The target is an MPN domain-containing protein from bacteria.

Target sequence: MDIKKESKISSFTVHDLPKPERPRERLGKYGAEALSAQELLALVLGRGIPKKSVMNIAQELLSKFGNIKAISEATIEELSQIRGIGFAKAAQIKACFELGKRGDLEPELIDCNIKNPQNVVRAIRASIKDKAKEHFKLIILNPRNKIIAISTISIGTLNASLVHPREVFKEAIIHNAASVVLVHNHPSGDTEPSEEDLKITKRLIEAGEILGIEVLDHIIIAKNDFCSFKERGLL

Starting minibinder sequence: MSAEYFKHAMSQLLRDDGSDPELARLKNEAAAALEAGDRARFRRVLRRLLLAAGPDFATDEVVDLVVDAAIRLAQ

Modelled complex:
């Protein structure tokens, strides 16, 4: 029979917000991914002001700018128009988004060797924020098979209209590719290539051959697994 | 690389379903130049084809890359 220490501590009268409902406590119990945008902004802001709670300030941020992207792009002056956000809180918001931008694992792949796909898969899987949609990415390599760029070609249902050789190889040419690797995720969690995946890959290989830009592999990423066309003999 | 393969692969790059008579003419002329080993003629026609894909494809650097690739694969 385990000790119930916290139950004794929480038996006192609570005139404030219940501890389990506070954003800090919810983050600790469920992780940051369980929190709403309002809760996350409230944590960044820290405290409200007299007669205006931090949750109300966070809601006003969301209402004024419409979405997180717009908030991230707002200037300190624009953020400070909200009552309760001065220079210090506006700077905290800007710093939070800048740290998130710098924590992207994809930039760490630059100059990495493509022959070890585990690190590439891990970094790209982490960079895909909206996992309910298919993201098609192009890994661009130099003649020594080092990664020099990673470009997102499309987001949405994979099809020949969205992933077309002209658009793929325009990106490759702009970045001076010697070769490329194709990557996309399957939200379903199934790594098996679809017929459309096979057709798109064949078209890209054929166009690449005349451009002198080899398609070295196509990698399909799921939550816990990946499929390499090269390892499967599909290339 | 056969001339038929070159035309097929070029059509994939251009979003060409074969309905544009000018693209068809240019592809045929490029394929003929490739078969004849006529590098200068191939390059001139190829630039016009690549321009149809977009100006980024029709630079001297890209045109020469494609010429070298096509000749290398034809051997």

All the structures and binding effects described here are predicted by computer, not measured in a lab.

Does H8R strengthen, weaken or preserve binding to the target? It preserves it, by this prediction. His8, in the binder's first helix, hydrogen-bonds to the target's Glu206, and arginine turns that link into a salt bridge. Pairing charges means partly stripping them of water, which may cancel the benefit. The starting design remains the incumbent, the best design so far.

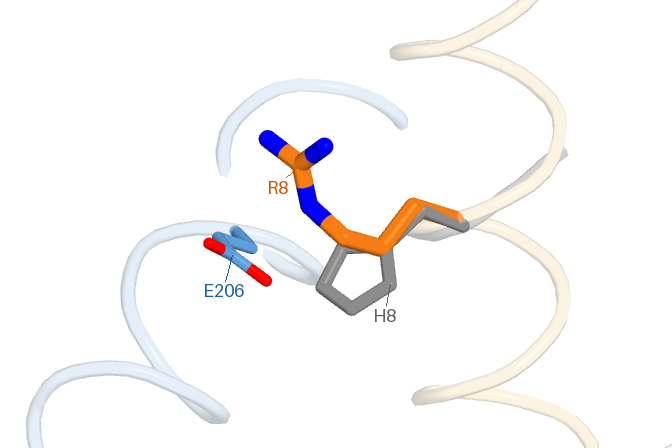
H8R beside the target's Glu206, with the old side chain in gray, the new one in orange and the target residue in blue. Each close-up shows one of several predicted models, with close polar atoms joined by dashes; only those that persist from model to model count as bonds in the text.

Should the L13W mutant be considered a downgrade from the incumbent? Yes, it is predicted to be a severe one. The binder's Leu13, also in the first helix, rests against the target's Leu211. With tryptophan there, the binder cannot be placed on the target with confidence. Both side chains are hydrophobic, so the likely trouble is the size and shape of the double ring.

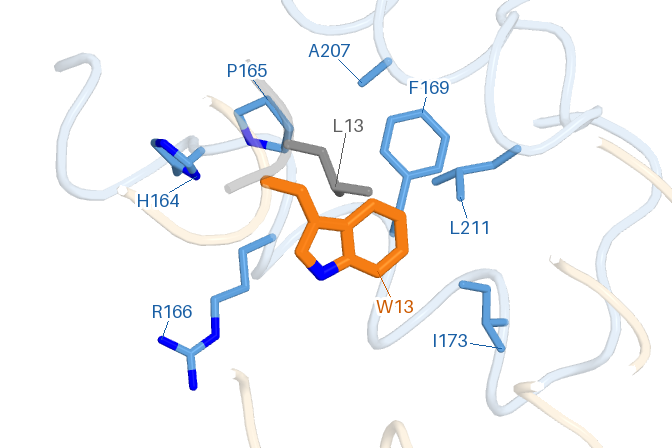
L13W among target residues including Pro165, Phe169, Ala207 and Leu211.

After D56E, does the binder attach to the target better than before? Yes, it is predicted to attach better. Asp56, in a binder loop, only grazes the target's Lys170, Ile173 and Ile174. Glutamate carries the same charge one carbon farther out, and it lies against Lys170 and forms a salt bridge with it. That extra reach seems to outweigh a lost contact between the binder's Ala53 and the target's Arg166. D56E is carried forward.

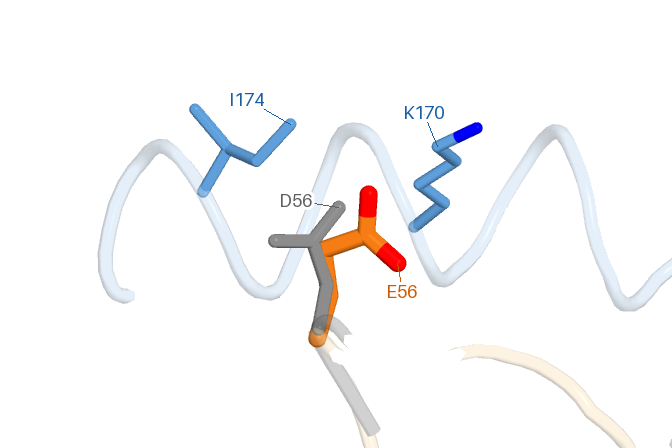
D56E with the target's Lys170 and Ile174.

Would you expect L13D to destabilise the complex? Yes, the modelled complex is badly destabilised. Leucine gives the target's Leu211 a nonpolar partner, whereas the aspartate mutant has no reliable binding arrangement. Burying a charge against a greasy surface is costly, which probably explains the result.

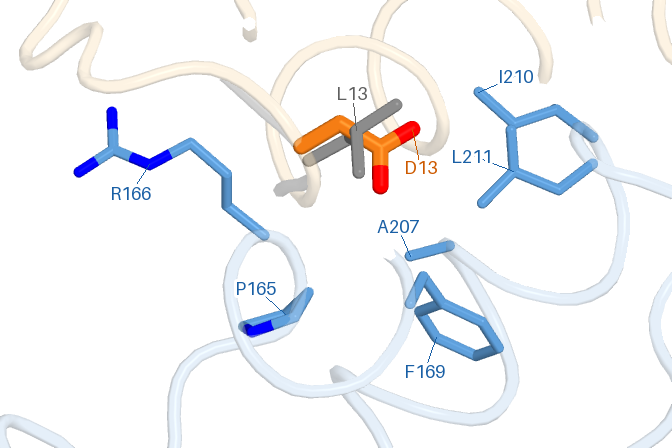
L13D laid onto the earlier design's pose, near the target's Phe169, Ala207, Ile210 and Leu211.

Could R15K weaken the interaction with the target? Unlikely; it is predicted to stay similar. Arg15, in the loop after the binder's first helix, hydrogen-bonds to the target's His164 and leans on both His164 and Arg166, bringing two positive charges close together. Lysine keeps only the packing against His164. Losing the hydrogen bond may roughly offset the relief from repulsion, and the incumbent stands.

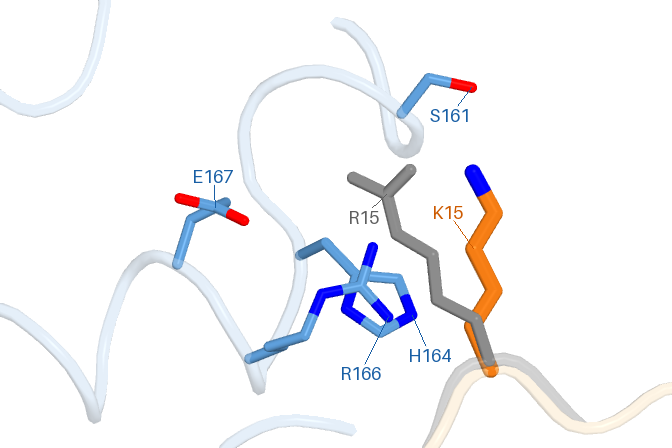
R15K near the target's Ser161, His164, Arg166 and Glu167.

Does R15D strengthen binding to the target? Yes, the computed binding is stronger. Aspartate still hydrogen-bonds to the target's His164, but no longer sets a positive charge beside its Arg166. Elsewhere, the binder's Leu13 and Ala53 pick up the target's Ala207 and Arg166, respectively, while its Tyr5 and Leu73 stop packing against the target's Glu206 and Glu209. A negative charge plausibly suits this basic neighborhood better. R15D joins D56E in the incumbent.

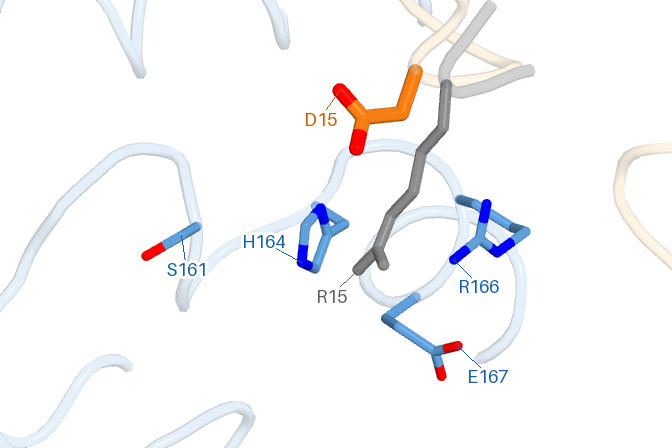
R15D near the target's Ser161, His164, Arg166 and Glu167.

What is your best estimate for L13I: stronger, weaker or unchanged binding? Weaker, by this prediction. The binder's Leu13 now touches the target's Ala207 and Leu211, and isoleucine keeps both and adds Ile210. The binder's Tyr5 and Leu73 regain packing, while its Met10 and Ala53 lose theirs. These trades do not clearly explain the drop, though isoleucine branches closer to the backbone and may fit less comfortably.

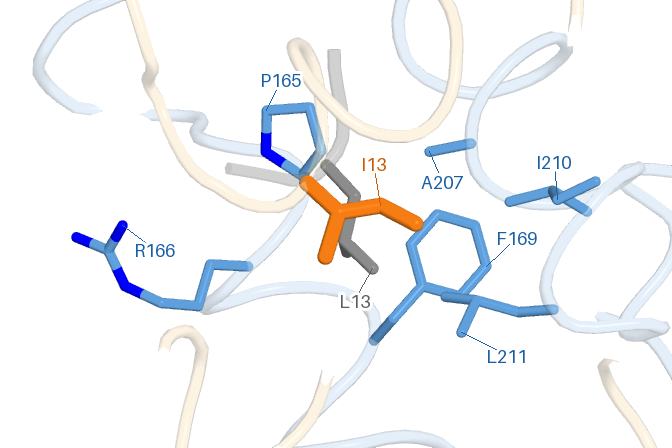
L13I among target residues including Ala207, Ile210 and Leu211.

Is the Q12K mutant a step down from the incumbent? Yes, a predicted step down. Gln12, in the binder's first helix, only brushes the target's Pro165, Arg203, Glu206 and Ala207. Lysine settles against Ala207, but the binder's Ala9 and Met10 both lose the target's Ile210. New contacts from the binder's Leu14 and Leu73 apparently do not compensate, and a positive charge near the target's Arg203 may add to the cost.

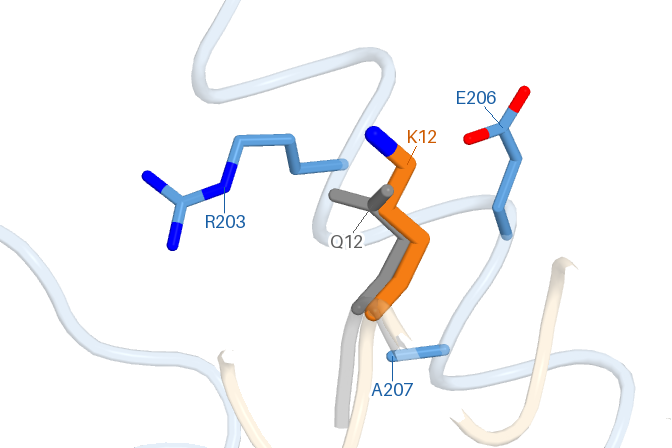
Q12K with the target's Arg203, Glu206 and Ala207.

Does the binder hold on better after F6P? No, it is expected to hold on far less well. The binder's Phe6 lies against the target's Ile210, and the proline mutant yields no trustworthy complex. Proline both removes the aromatic ring and lacks the backbone hydrogen used in helical bonding, so the damage could come from lost packing, a disturbed first helix or both.

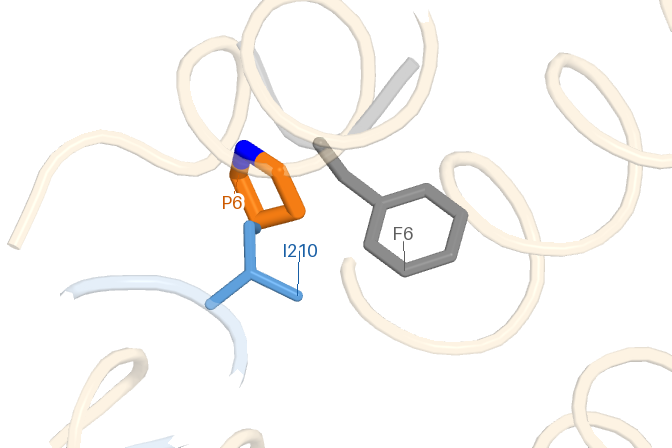
F6P beside the target's Ile210.

Is Y5R likely to make the complex less stable? Yes, predicted stability falls sharply. Tyr5, in the binder's first helix, both hydrogen-bonds to and rests on the target's Glu209. Arginine makes a salt bridge there instead. The binder's Leu14 gains a backbone hydrogen bond, but its Met10 and Leu13 lose the target's Ile210 and Ala207. A charge pair seems a poor substitute for the ring and the packing around it.

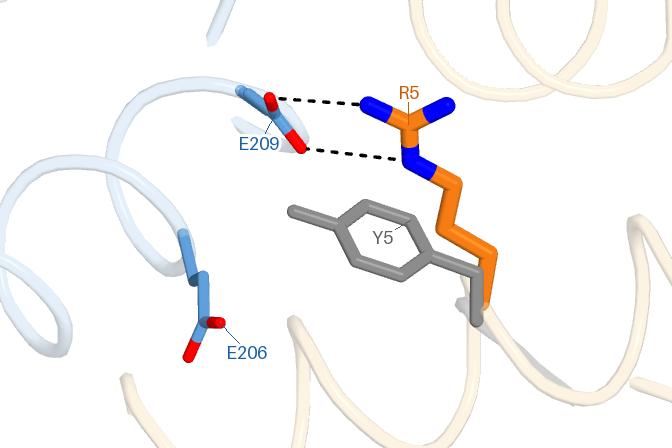
Y5R with the target's Glu206 and Glu209.

Might L13M weaken the interaction? Yes, and by a lot in the prediction. Methionine touches the target's Ala207 and Leu211 just as leucine does, and the only loss is between the binder's Met10 and the target's Ile210. The contacts hardly account for so large a fall. Perhaps a flexible, unbranched chain fills this space less snugly than leucine.

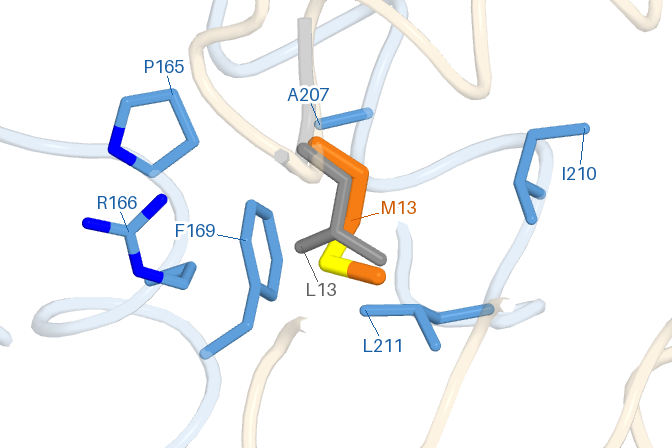
L13M among target residues including Phe169, Ala207, Ile210 and Leu211.

Does F57A make binding stronger? No, modelled binding gets much weaker. From its binder loop, Phe57 reaches the target's Phe169, Ile173 and Leu211, along with Arg166 and Lys170, whose long side chains also offer nonpolar surface. With alanine, no convincing bound position emerges. A methyl group presumably leaves most of that space empty.

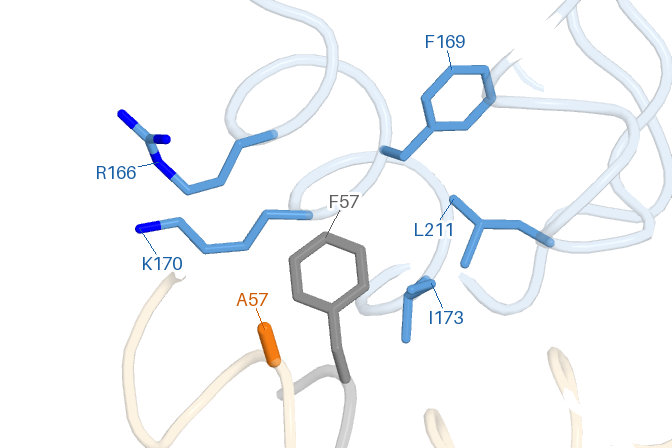
F57A with the target's Arg166, Phe169, Lys170, Ile173 and Leu211.

Would you guess that L14Y strengthens, weakens or preserves binding? Preserves it, as computed. Leu14, at the end of the binder's first helix, skims the target's Arg166, and tyrosine makes similarly faint contact with Arg166 and His164. Other contacts come and go without net benefit. The position appears peripheral enough to accept a larger side chain, and the incumbent keeps its leucine.

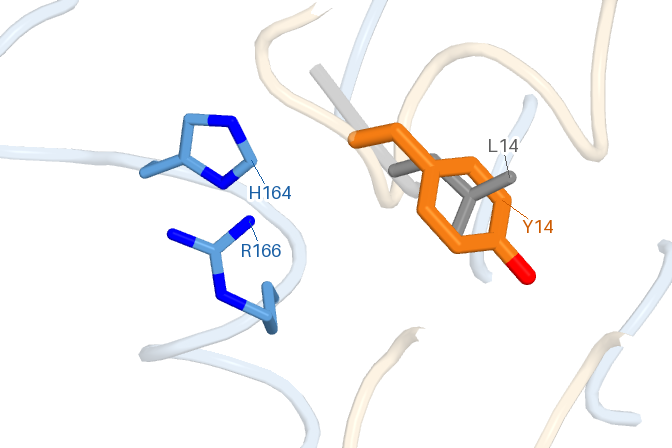
L14Y near the target's His164 and Arg166.

Should we count the A9K mutant as a downgrade? Yes, the predicted downgrade is large. Ala9, in the binder's first helix, sits directly against the target's Ile210, and with lysine the binder's placement becomes uncertain. A spot that suits a methyl group probably has little room for a long, charged side chain.

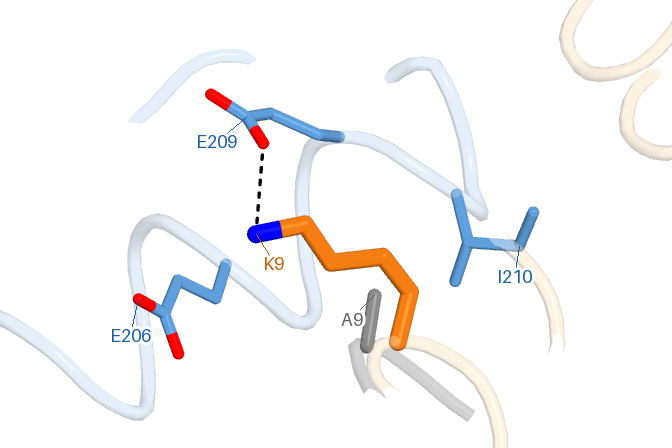
A9K with the target's Glu206, Glu209 and Ile210.

With V62K, does the binder attach more firmly? No, it is predicted to attach less well. Val62, in the binder's fourth helix, contacts the target's Ile173. So does lysine, and the binder's Tyr5 and Leu14 even gain contacts, so the pattern alone does not explain the decline. One possibility is the cost of bringing a charge up to a hydrophobic surface.

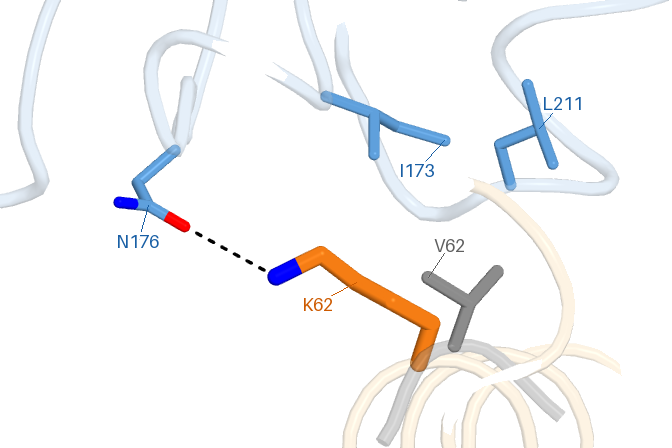
V62K near the target's Ile173, Asn176 and Leu211.

Would D15N destabilise the complex? Yes, the computed complex is less stable. Asparagine keeps the hydrogen bond that the binder's Asp15 makes to the target's His164 and adds packing there, while the binder's Leu73 regains the target's Glu209. Because asparagine is nearly aspartate's shape but neutral, this swap suggests that the negative charge itself matters.

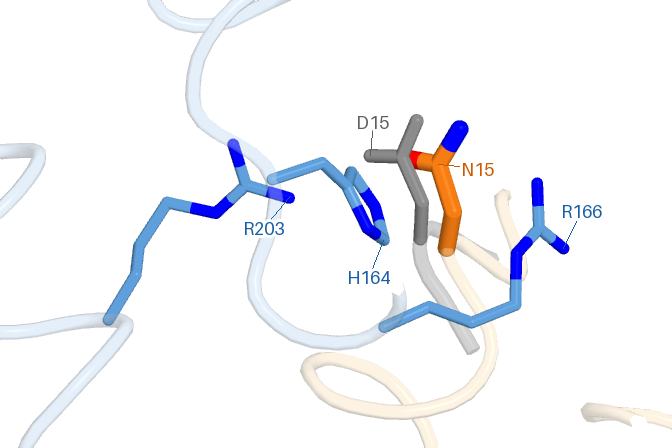
D15N with the target's His164, Arg166 and Arg203.

Could V66S loosen the interaction with the target? Unlikely; it is predicted to tighten it. Val66, in the binder's fourth helix, nestles against the target's Ile210 and Leu211. Serine trades that packing for a hydrogen bond to the backbone of Ile210. Meanwhile, the binder's Leu73 gains the target's Glu209, and its Met10 loses the target's Ile210. Satisfying a polar backbone group may be worth more here than valine's greasy contact. V66S enters the incumbent.

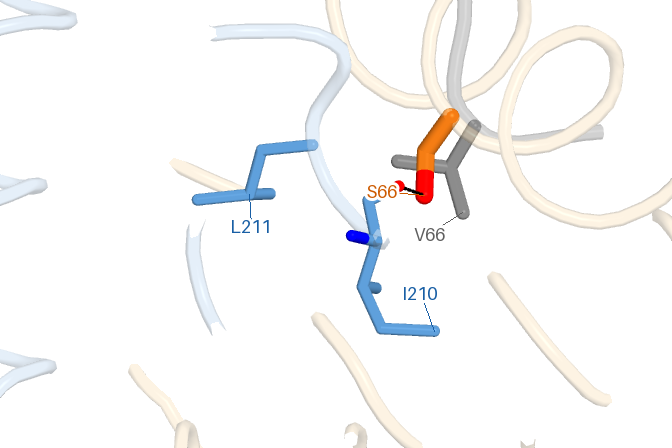
V66S beside the target's Ile210 and Leu211.

Does D15E strengthen binding? No, predicted binding stays about the same. In the incumbent, the binder's Asp15 hydrogen-bonds to the target's His164 and now also forms a salt bridge with its Arg203. Glutamate keeps the hydrogen bond, lies against the target's His164 and Pro165, and pairs with its Arg166 instead. Either acid seems able to find a positive partner, and aspartate stays.

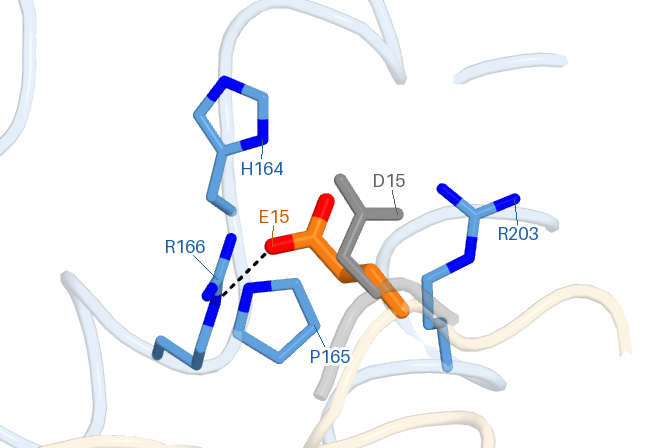
D15E with the target's His164, Pro165, Arg166 and Arg203.

The best design overall is R15D+D56E+V66S. It is predicted to bind far better than the starting design, and its interface is modelled with confidence.

Final sequence: MSAEYFKHAMSQLLDDDGSDPELARLKNEAAAALEAGDRARFRRVLRRLLLAAGPEFATDEVVDLSVDAAIRLAQ

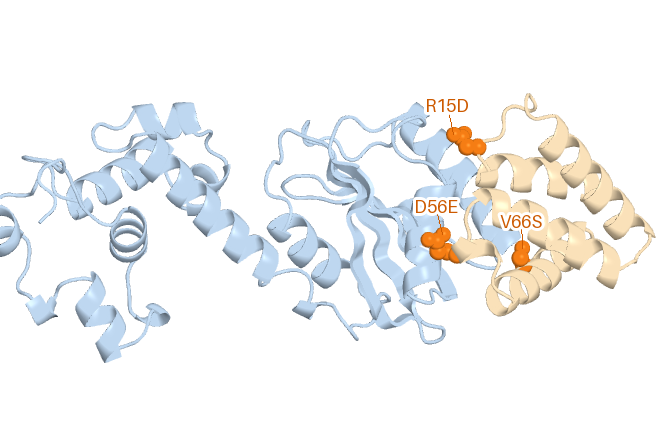
The whole final complex, with the target in pale blue, the binder in pale orange and the side chains of R15D+D56E+V66S as orange spheres.

So what does this target want from a binder? The predictions favor closely fitted nonpolar side chains on the target surface formed by Phe169, Ile173, Ala207, Ile210 and Leu211. On the binder, that means a large ring at Phe57, a small residue at Ala9, and leucine at position 13, where even isoleucine and methionine fall short. Tyr5, Phe6 and Val62 are also worth keeping, although each is compared with only one drastic alternative.

Around that core, the predictions favor well-placed polar groups on the binder: either acid at position 15 for the target's His164 and nearby arginines, a glutamate at 56 long enough to reach the target's Lys170, and a serine at 66 for the backbone of the target's Ile210. Binder positions 8 and 14 tolerate the swaps tried. The things to avoid are positive charges at binder positions 5, 9, 12, 15 and 62, charge or extra bulk at 13, proline at 6, and the loss of the ring at 57.